# Mutating a minibinder against a trigger factor C-terminal domain-containing protein

Our target is a trigger factor C-terminal domain-containing protein from Erysipelotrichales.

Here is its sequence: MKNSNDLSYEILLSINNKLINESKIFHKVKNDEIFTSNDVAQYALSQVQTKKDELELYKVLKKDYIDNDYMPDVKKIQTFNNLIEGAQLNIDFYTLMAQEFSKKD

And here is the starting minibinder: MSKKRSKKFKKRLEIFYAFEEMKEKIKKLGRKVLDGHKDKDSEKEGDPDSGSDSEEEDDEDEDKEEEFLELIKLRNKRNKRLVKELKKAISQ

This is the structural model for those sequences.
């Protein structure tokens, strides 16, 4: 039977499962030496939007955990904080990637 | 599609591959955490009568959560470096 610790664990697993959605373009680029700068830029743009959505999701999940858990675990709060930081780092990285790979050679 | 790629392009692409490699490690750990949770009852290494509810789960579950947290921290540290490297490569 689930309790507040199991529910928090399932929330973390749900977050990780959303991270499982792999970019099809990344696997093509890595396995195929023929690709364009625009292909990489388009991938980066889609990642920026995806990571913005993930950032907001992590913030909502963190708030829900804190507001609804009887005794929120500090380690789980740290996990949410690090997931939030990670999403922001992804946004920063892919924004730079999109800008640079959109430029002409 | 046959393009001569500049040194800057190749460096940026290498940074991109390094950034994406960390994603795979995180997925693998999350999958292991999922599998460990499903096998919880089959291992029953804790005291089943003394810790009746999930509140008193054995230390094995907390170790996996801590391992996940530490891997995320490691990823963030590496990704901070990769963002700096990409900024440097762009400015050169």
């Amino acid at each position: 039977m689930k309790n507040s610790n199991d529910l928090s664990y399932e929330i973390l697993l749900s977050i990780n499962n959303k991270l499982i959605n792999e970019s099809k373009i990344f696997h093509k680029v890595k396995n195929d030496e023929i690709f364009t700068s625009n292909d990489v830029a388009q991938y980066a743009l889609s990642q920026v939007q995806t990571k913005k959505d993930e950032l907001e999701l992590y913030k909502v999940l963190k708030k829900d955990y804190i507001d609804n858990d009887y005794m929120p675990d500090v380690k789980k709060i740290q996990t949410f904080n690090n997931l939030i930081e990670g999403a922001q780092l992804n946004i920063d990285f892919y924004t730079l990637m999109a800008q640079e790979f959109s430029k002409k050679d | 599609m046959s393009k001569k790629r500049s040194k800057k392009f190749k460096k940026r692409l290498e940074i991109f591959y390094a950034f994406e490699e960390m994603k795979e490690k995180i997925k693998k750990l999350g999958r292991k955490v999922l599998d460990g949770h499903k096998d919880k009852d089959s291992e029953k290494e804790g005291d089943p009568d003394s810790g009746s509810d999930s509140e008193e789960e054995d230390d094995e579950d907390e170790d996996k959560e801590e391992e996940f947290l530490e891997l995320i921290k490691l990823r963030n540290k590496r990704n901070k470096r990769l963002v700096k490297e990409l900024k440097k490569a762009i400015s050169q």

Every structure and binding effect you meet here is a computer prediction, with nothing measured in the lab.

## Gly30Ser

According to the prediction, the Gly30Ser variant binds the target better than the starting design. Gly30, in the binder's first helix, only grazes the target's Asn16. Serine adds a small polar side chain and forms a hydrogen bond to that asparagine, which plausibly explains the gain, although some packing also rearranges elsewhere. This variant becomes our baseline, the best design so far, on which the next step builds.

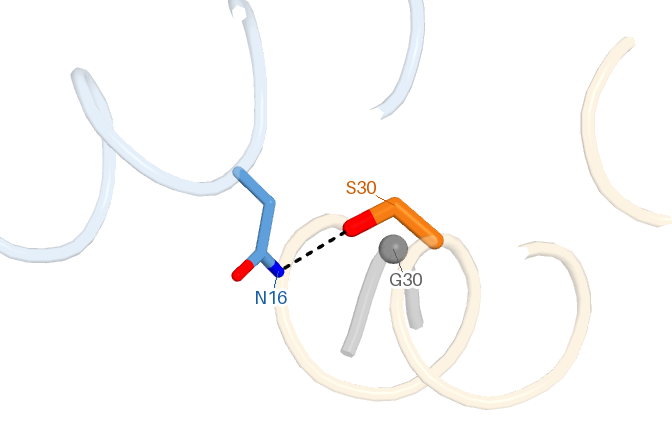
Gly30Ser beside target Asn16, with the old side chain in gray, the new one in orange and target residues in blue. These views use one predicted model apiece and draw its polar contacts as dashes; some don't hold up in repeat predictions, and the text doesn't count them.

## Phe9Lys and Asn79Met

A quick pass on Phe9Lys with Asn79Met: the pair seems to help predicted binding. In the first helix, Phe9 rests against the target's Ser37 and Phe101. Lysine keeps the Phe101 contact, hydrogen-bonds to Ser37 and adds a salt bridge to target Asp105. A hydrocarbon stem with a charged tip suits such a mixed surface.

In the second helix, Asn79 hardly reaches target Asn90, whereas methionine settles against target Gly86 and Leu89. Either mutation could be responsible, and both enter the baseline.

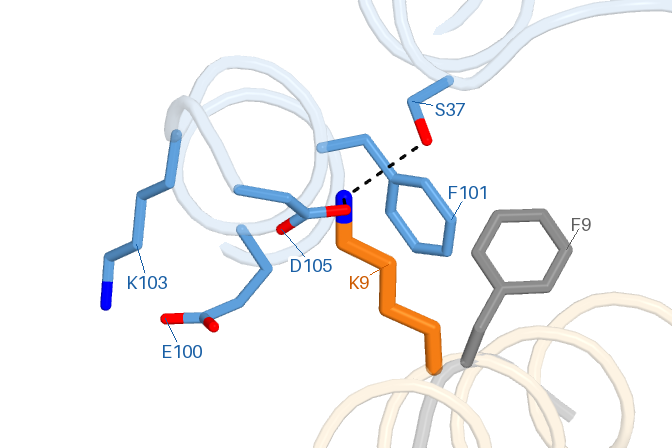
Phe9Lys among target Ser37, Glu100, Phe101, Lys103 and Asp105.

## Asp58Glu

The thing to know about Asp58Glu is that it leaves the predicted interaction about where it was. Neither side chain makes lasting contact with the target from this spot in the second helix, and the charge stays the same, so there is little reason to expect a difference. We keep the baseline.

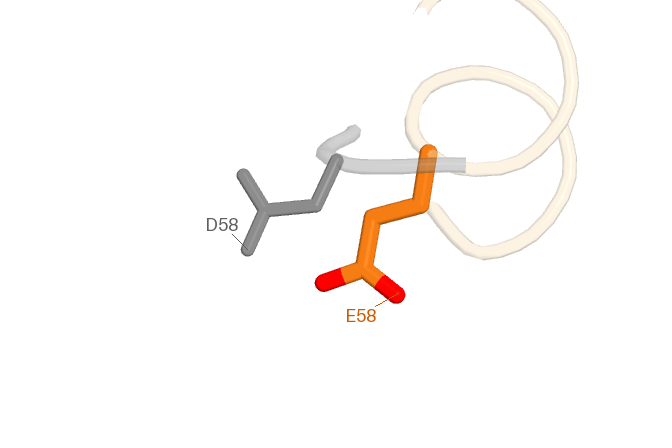
Asp58Glu, with the old binder laid onto the new pose and no target residue near enough to draw.

## Arg31Lys and Leu69Asp

The prediction has the variant with Arg31Lys and Leu69Asp binding worse than the baseline. Leu69, in the second helix, lies against the target's Gln78 and Thr79. Aspartate trades that packing for a hydrogen bond to Thr79. Nearby, binder Phe68 also comes away from Thr79, and binder Asn76 loses a hydrogen bond to target Asn82.

Position 31, in the first helix, only skims the target with either side chain. The likelier cause is therefore a short, charged residue in a packing position, though this step cannot separate the two. Neither is kept.

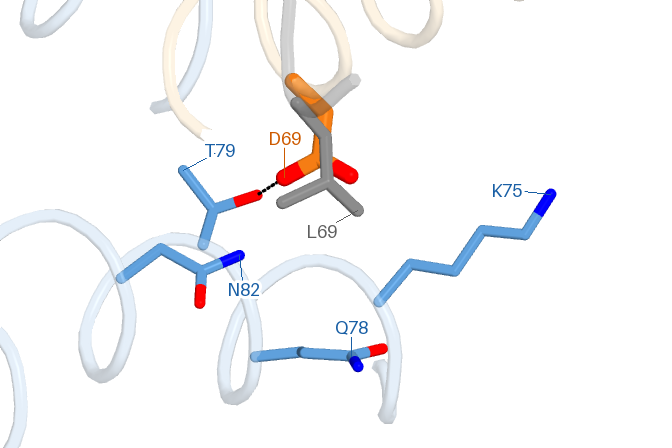
Leu69Asp with target Lys75, Gln78, Thr79 and Asn82.

## Arg5Lys and Lys27Gln

At a glance, Arg5Lys with Lys27Gln seems binding-neutral in the model. Both sit in the first helix. Lys5 turns a faint contact with target Asp105 into a salt bridge. Gln27 gives up the lysine's packing against target Asn17 and Ile20, stays on Leu19, and makes backbone-mediated hydrogen bonds with target Asn16 and Leu19. Gains and losses may simply cancel, and the baseline stands.

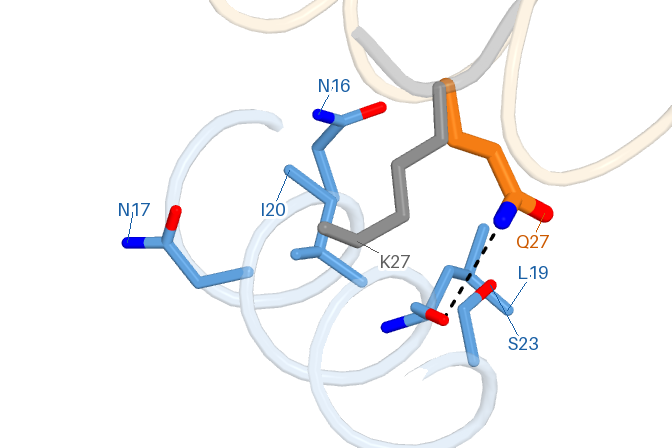
Lys27Gln with target Asn16, Asn17, Leu19, Ile20 and Ser23.

## Arg12Glu

What to know about Arg12Glu is that it leaves computed binding essentially alone. In the first helix, Arg12 forms a salt bridge with target Glu100 and leans on target Phe101. Glutamate keeps the Phe101 contact but puts two negative charges side by side. You might expect a penalty, and its absence suggests that this salt bridge contributes little. The baseline is unchanged.

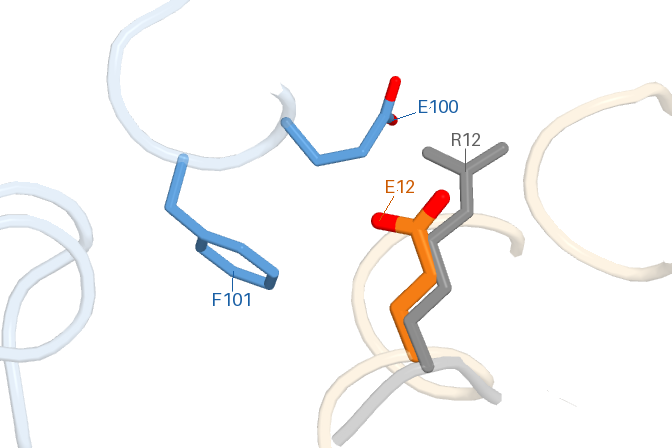
Arg12Glu next to target Glu100 and Phe101.

## Tyr17Ile, Glu66Tyr, Val83Arg and Ile90Tyr

According to the prediction, combining Tyr17Ile, Glu66Tyr, Val83Arg and Ile90Tyr makes binding far worse. The variant has no reliable placement on the target, so we can reason only from the old contacts.

Tyr17, in the first helix, brushes target Phe26 and Phe35. Along the second, Glu66 pairs with target Lys75, Val83 sits on target Phe93, and Ile90 meets target Leu96 and Glu100. Bringing charge or extra bulk to those last two positions could disrupt hydrophobic packing, but no single mutation can be blamed. All are dropped.

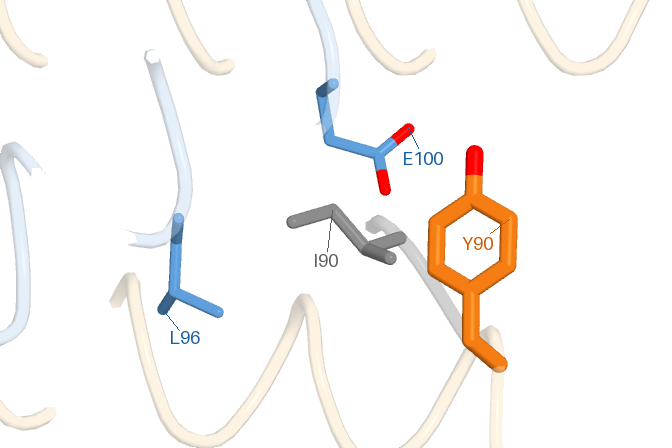
Ile90Tyr near target Leu96 and Glu100, with the variant laid onto the earlier design's pose.

## Phe19Met, Arg31Gln, Phe68Lys and Val83Trp

A quick pass on Phe19Met, Arg31Gln, Phe68Lys and Val83Trp: together they seem to hurt predicted binding badly. Again, no trustworthy complex emerges. In the baseline, Phe19 in the first helix nestles against target Asn90, Phe93 and Tyr94, while Phe68 in the second covers target Leu12 and Thr79. Both rings disappear, and a large tryptophan replaces the valine facing Phe93. Arg31 is only marginally involved, so lost packing and crowding are the more plausible causes. We stay with the baseline.

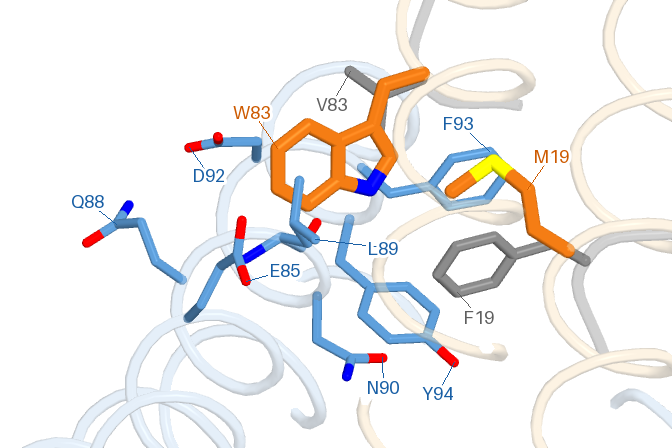
Val83Trp and Phe19Met laid onto the earlier design's pose, with target Glu85, Gln88, Leu89, Asn90, Asp92, Phe93 and Tyr94.

## Phe16Lys and Lys27Arg

The thing to know about Phe16Lys with Lys27Arg is that the pair greatly weakens the modelled interaction. Phe16 reaches from the first helix into a hydrophobic cluster made of the target's Tyr43, Phe93 and Met97. Lys27 lies along target Asn17, Leu19 and Ile20. After mutation, the binder adopts a different pose in which neither new residue holds a steady contact. Burying a charge is costly, which makes Lys16 the main suspect. Neither mutation goes forward.

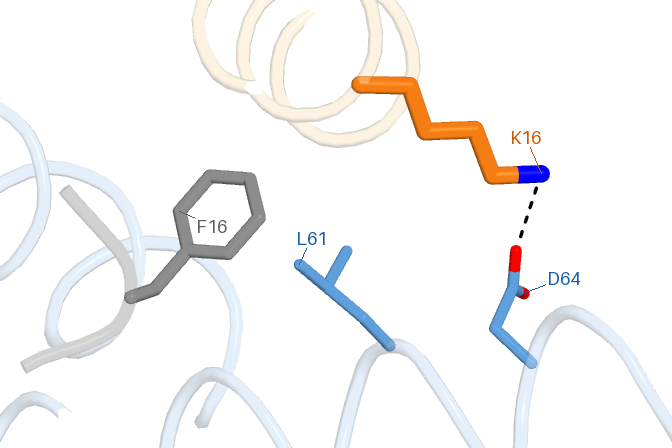
Phe16Lys with target Leu61 and Asp64, the old binder laid onto the new pose.

## Lys23Arg and Val83Ala

By the prediction, the variant with Lys23Arg and Val83Ala binds far worse than the baseline. Lys23, in the first helix, makes a salt bridge to target Glu22 and hydrogen bonds to target Asn90 and Tyr94. Arginine retains only the Tyr94 bond and brings its charge close to target Lys51.

Meanwhile, the shorter Ala83 scarcely reaches target Phe93, and binder Phe16 loses that ring too. These conservative-looking mutations appear to loosen polar and hydrophobic contacts at once, and both are discarded.

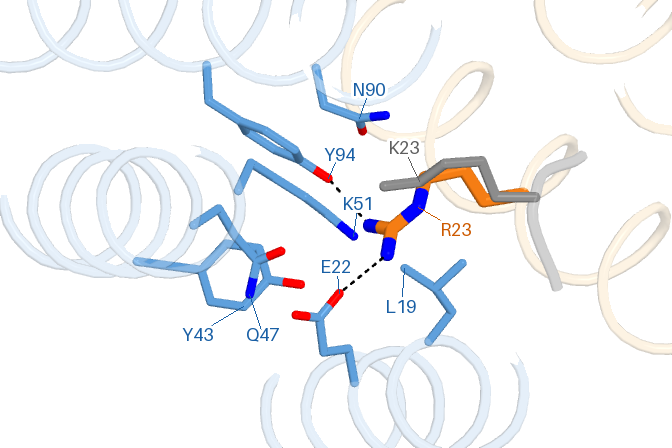
Lys23Arg among target Leu19, Glu22, Tyr43, Gln47, Lys51, Asn90 and Tyr94.

## Ile15Gln and Tyr17Phe

In brief, Ile15Gln with Tyr17Phe seems to hurt computed binding severely. The model cannot place this variant with confidence. In the baseline's first helix, Ile15 presses on target Phe93, and polar glutamine is probably a poorer partner for that ring. Tyr17 loses just a hydroxyl and has only glancing contact with target Phe26 and Phe35. That points toward position 15 without proving it. The baseline holds.

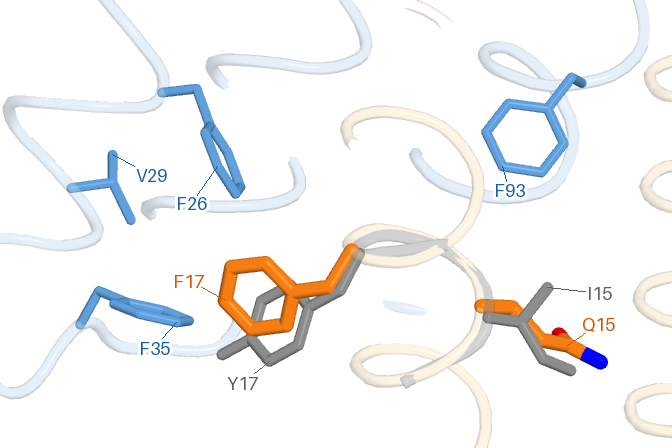
Tyr17Phe and Ile15Gln with target Phe26, Val29, Phe35 and Phe93.

## Glu20Arg and Leu34Met

The point about Glu20Arg with Leu34Met is that they sharply weaken the predicted interaction. Both are in the first helix. Arg20 stays against target Phe26 but lacks the glutamate's hydrogen bond to target Tyr94. Met34 loses the leucine's hold on target Leu12 and Leu13.

The whole binder shifts, drawing its Phe16 off target Phe93 and its Phe19 off target Asn90. New packing from the second helix apparently fails to compensate. We cannot tell which mutation drives the shift, and we keep neither.

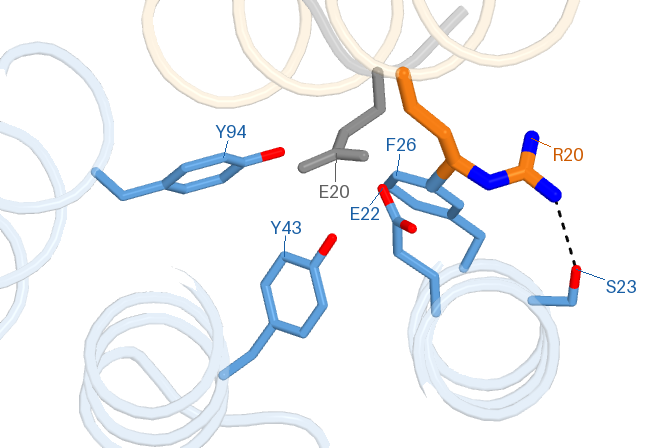
Glu20Arg with target Glu22, Ser23, Phe26, Tyr43 and Tyr94.

## Arg12Ala, Tyr17Val, Arg31Lys and Lys38Glu

According to the prediction, the variant carrying Arg12Ala, Tyr17Val, Arg31Lys and Lys38Glu binds better than the baseline. Where tyrosine makes only light contact, compact Val17 fits against the target's hydrophobic Phe26 and Val29. Ala12 still touches target Phe101 and gives up the Glu100 salt bridge, which already looks dispensable.

Lys31 and the loop residue Glu38 lose their predecessors' faint contacts, while binder Lys9 gains packing against target Glu100 and a hydrogen bond to the backbone of target Lys103. Val17 is an appealing explanation, but the credit belongs to the set, and all four join the baseline.

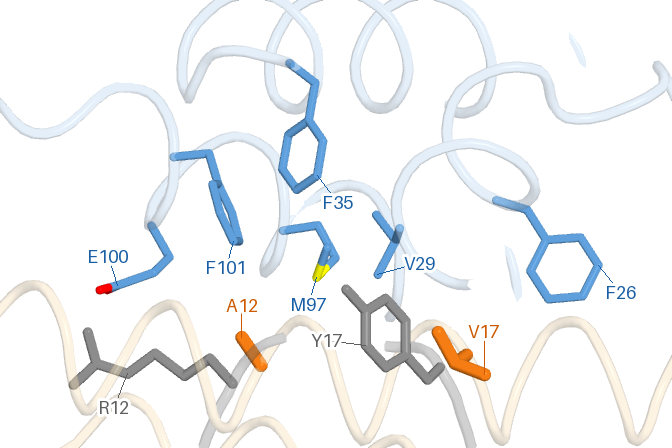
Arg12Ala and Tyr17Val with target Phe26, Val29, Phe35, Met97, Glu100 and Phe101.

## Ser2Arg, Arg5Asn, Met79Ser and Lys80Asn

A quick pass on Ser2Arg, Arg5Asn, Met79Ser and Lys80Asn: they seem neutral for predicted binding. At the start of the first helix, position 2 loses a slight contact with target Asp105, and Asn5 lacks the arginine's hydrogen bond to the backbone of target Lys104. In the second helix, Ser79 lets go of target Gly86 and Asn80 forfeits a salt bridge to target Glu85, though both still meet target Leu89. The contacts don't explain why these losses cost so little. The baseline stays.

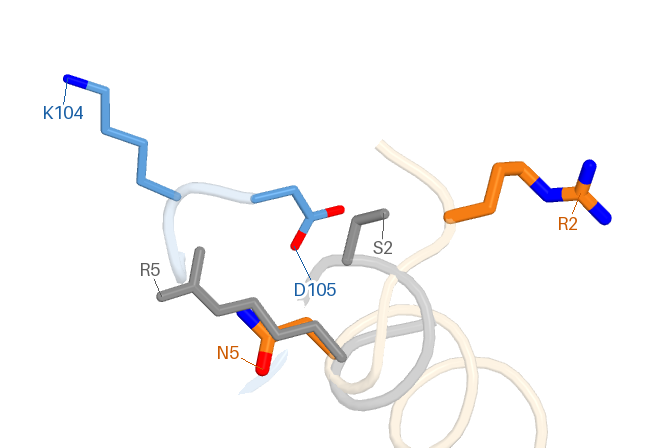
Arg5Asn and Ser2Arg with target Lys104 and Asp105.

## Ile90Arg

The thing to know about Ile90Arg is that it leaves modelled binding about the same. At the end of the second helix, arginine preserves the isoleucine's packing against target Leu96 and Glu100. It adds a salt bridge to that glutamate and a hydrogen bond to target Gln99, but repulsion from target Lys103 may offset them. Ile90 remains in the baseline.

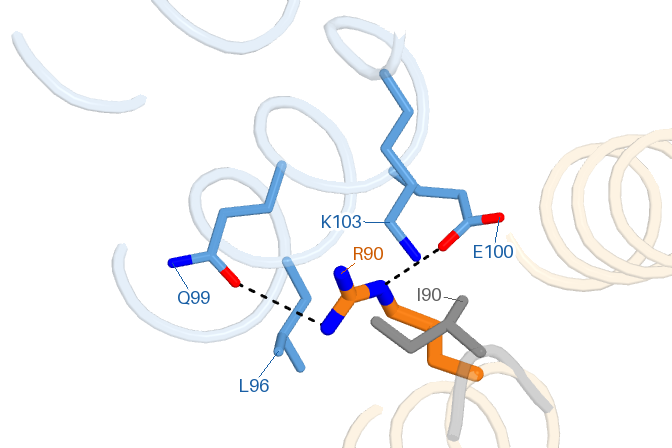
Ile90Arg with target Leu96, Gln99, Glu100 and Lys103.

## Lys8Glu, Glu20Lys, Glu24Asp and Glu66Ser

In the prediction, the variant with Lys8Glu, Glu20Lys, Glu24Asp and Glu66Ser binds much as the baseline does. Along the first helix, Glu8 places a negative charge near target Glu100, and Asp24 loses a faint contact with target Phe26. Lys20 stays on Phe26 and exchanges the hydrogen bond to target Tyr94 for a salt bridge to target Glu22. In the second helix, Ser66 holds target Lys75 by a hydrogen bond in place of a salt bridge.

So positive charge at position 20, or losing its Tyr94 bond, seems insufficient to explain the earlier Glu20Arg and Leu34Met result. None of these mutations is carried forward.

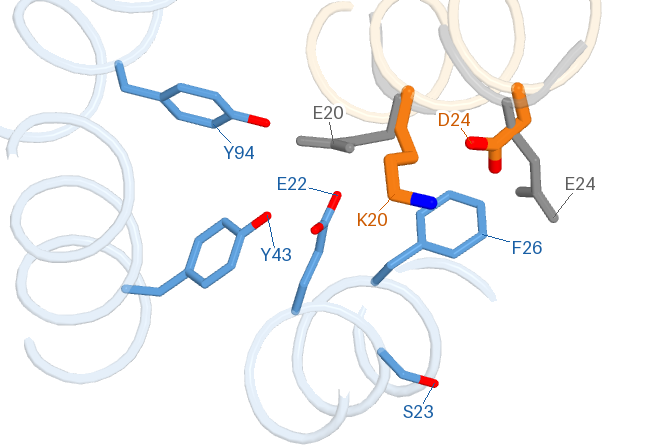
Glu20Lys and Glu24Asp with target Glu22, Ser23, Phe26, Tyr43 and Tyr94.

## What this target wants from a binder

The best design carries Phe9Lys, Arg12Ala, Tyr17Val, Gly30Ser, Arg31Lys, Lys38Glu and Asn79Met. It is predicted to bind far better than the start, and its interface is modelled with confidence.

Here is its sequence: MSKKRSKKKKKALEIFVAFEEMKEKIKKLSKKVLDGHEDKDSEKEGDPDSGSDSEEEDDEDEDKEEEFLELIKLRNKRMKRLVKELKKAISQ

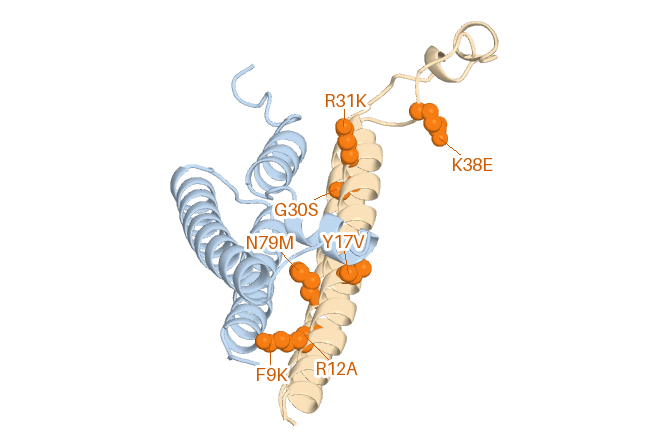
The whole final complex, with the target in pale blue, the binder in pale orange and side chains that differ from the start as orange spheres.

The predictions favor a hydrophobic center around the target's Phe93, Tyr94 and Met97, supplied by the binder's aromatic Phe16 and Phe19 and aliphatic Ile15, Val83 and Leu86. Every step that alters this group is predicted to bind far worse, although each includes other mutations and Leu86 itself is untested. Binder Leu34, Phe68 and Leu69 extend the packing toward target Leu12, Leu13 and Thr79.

Around that center, the favored binder has lysine at 9 for a mixed aromatic and polar patch, a compact hydrophobic residue at 17, lysine at 23 for hydrogen bonds, and serine at 30, the only gain traced to a single mutation. Methionine fits at 79 but appears replaceable, and the salt bridges from binder positions 12, 66 and 80 look optional.

What the predictions discourage is putting charged or polar side chains into the hydrophobic center, stripping the packing from binder positions 34, 68 and 69, or changing the size of the valine that faces the target's Phe93.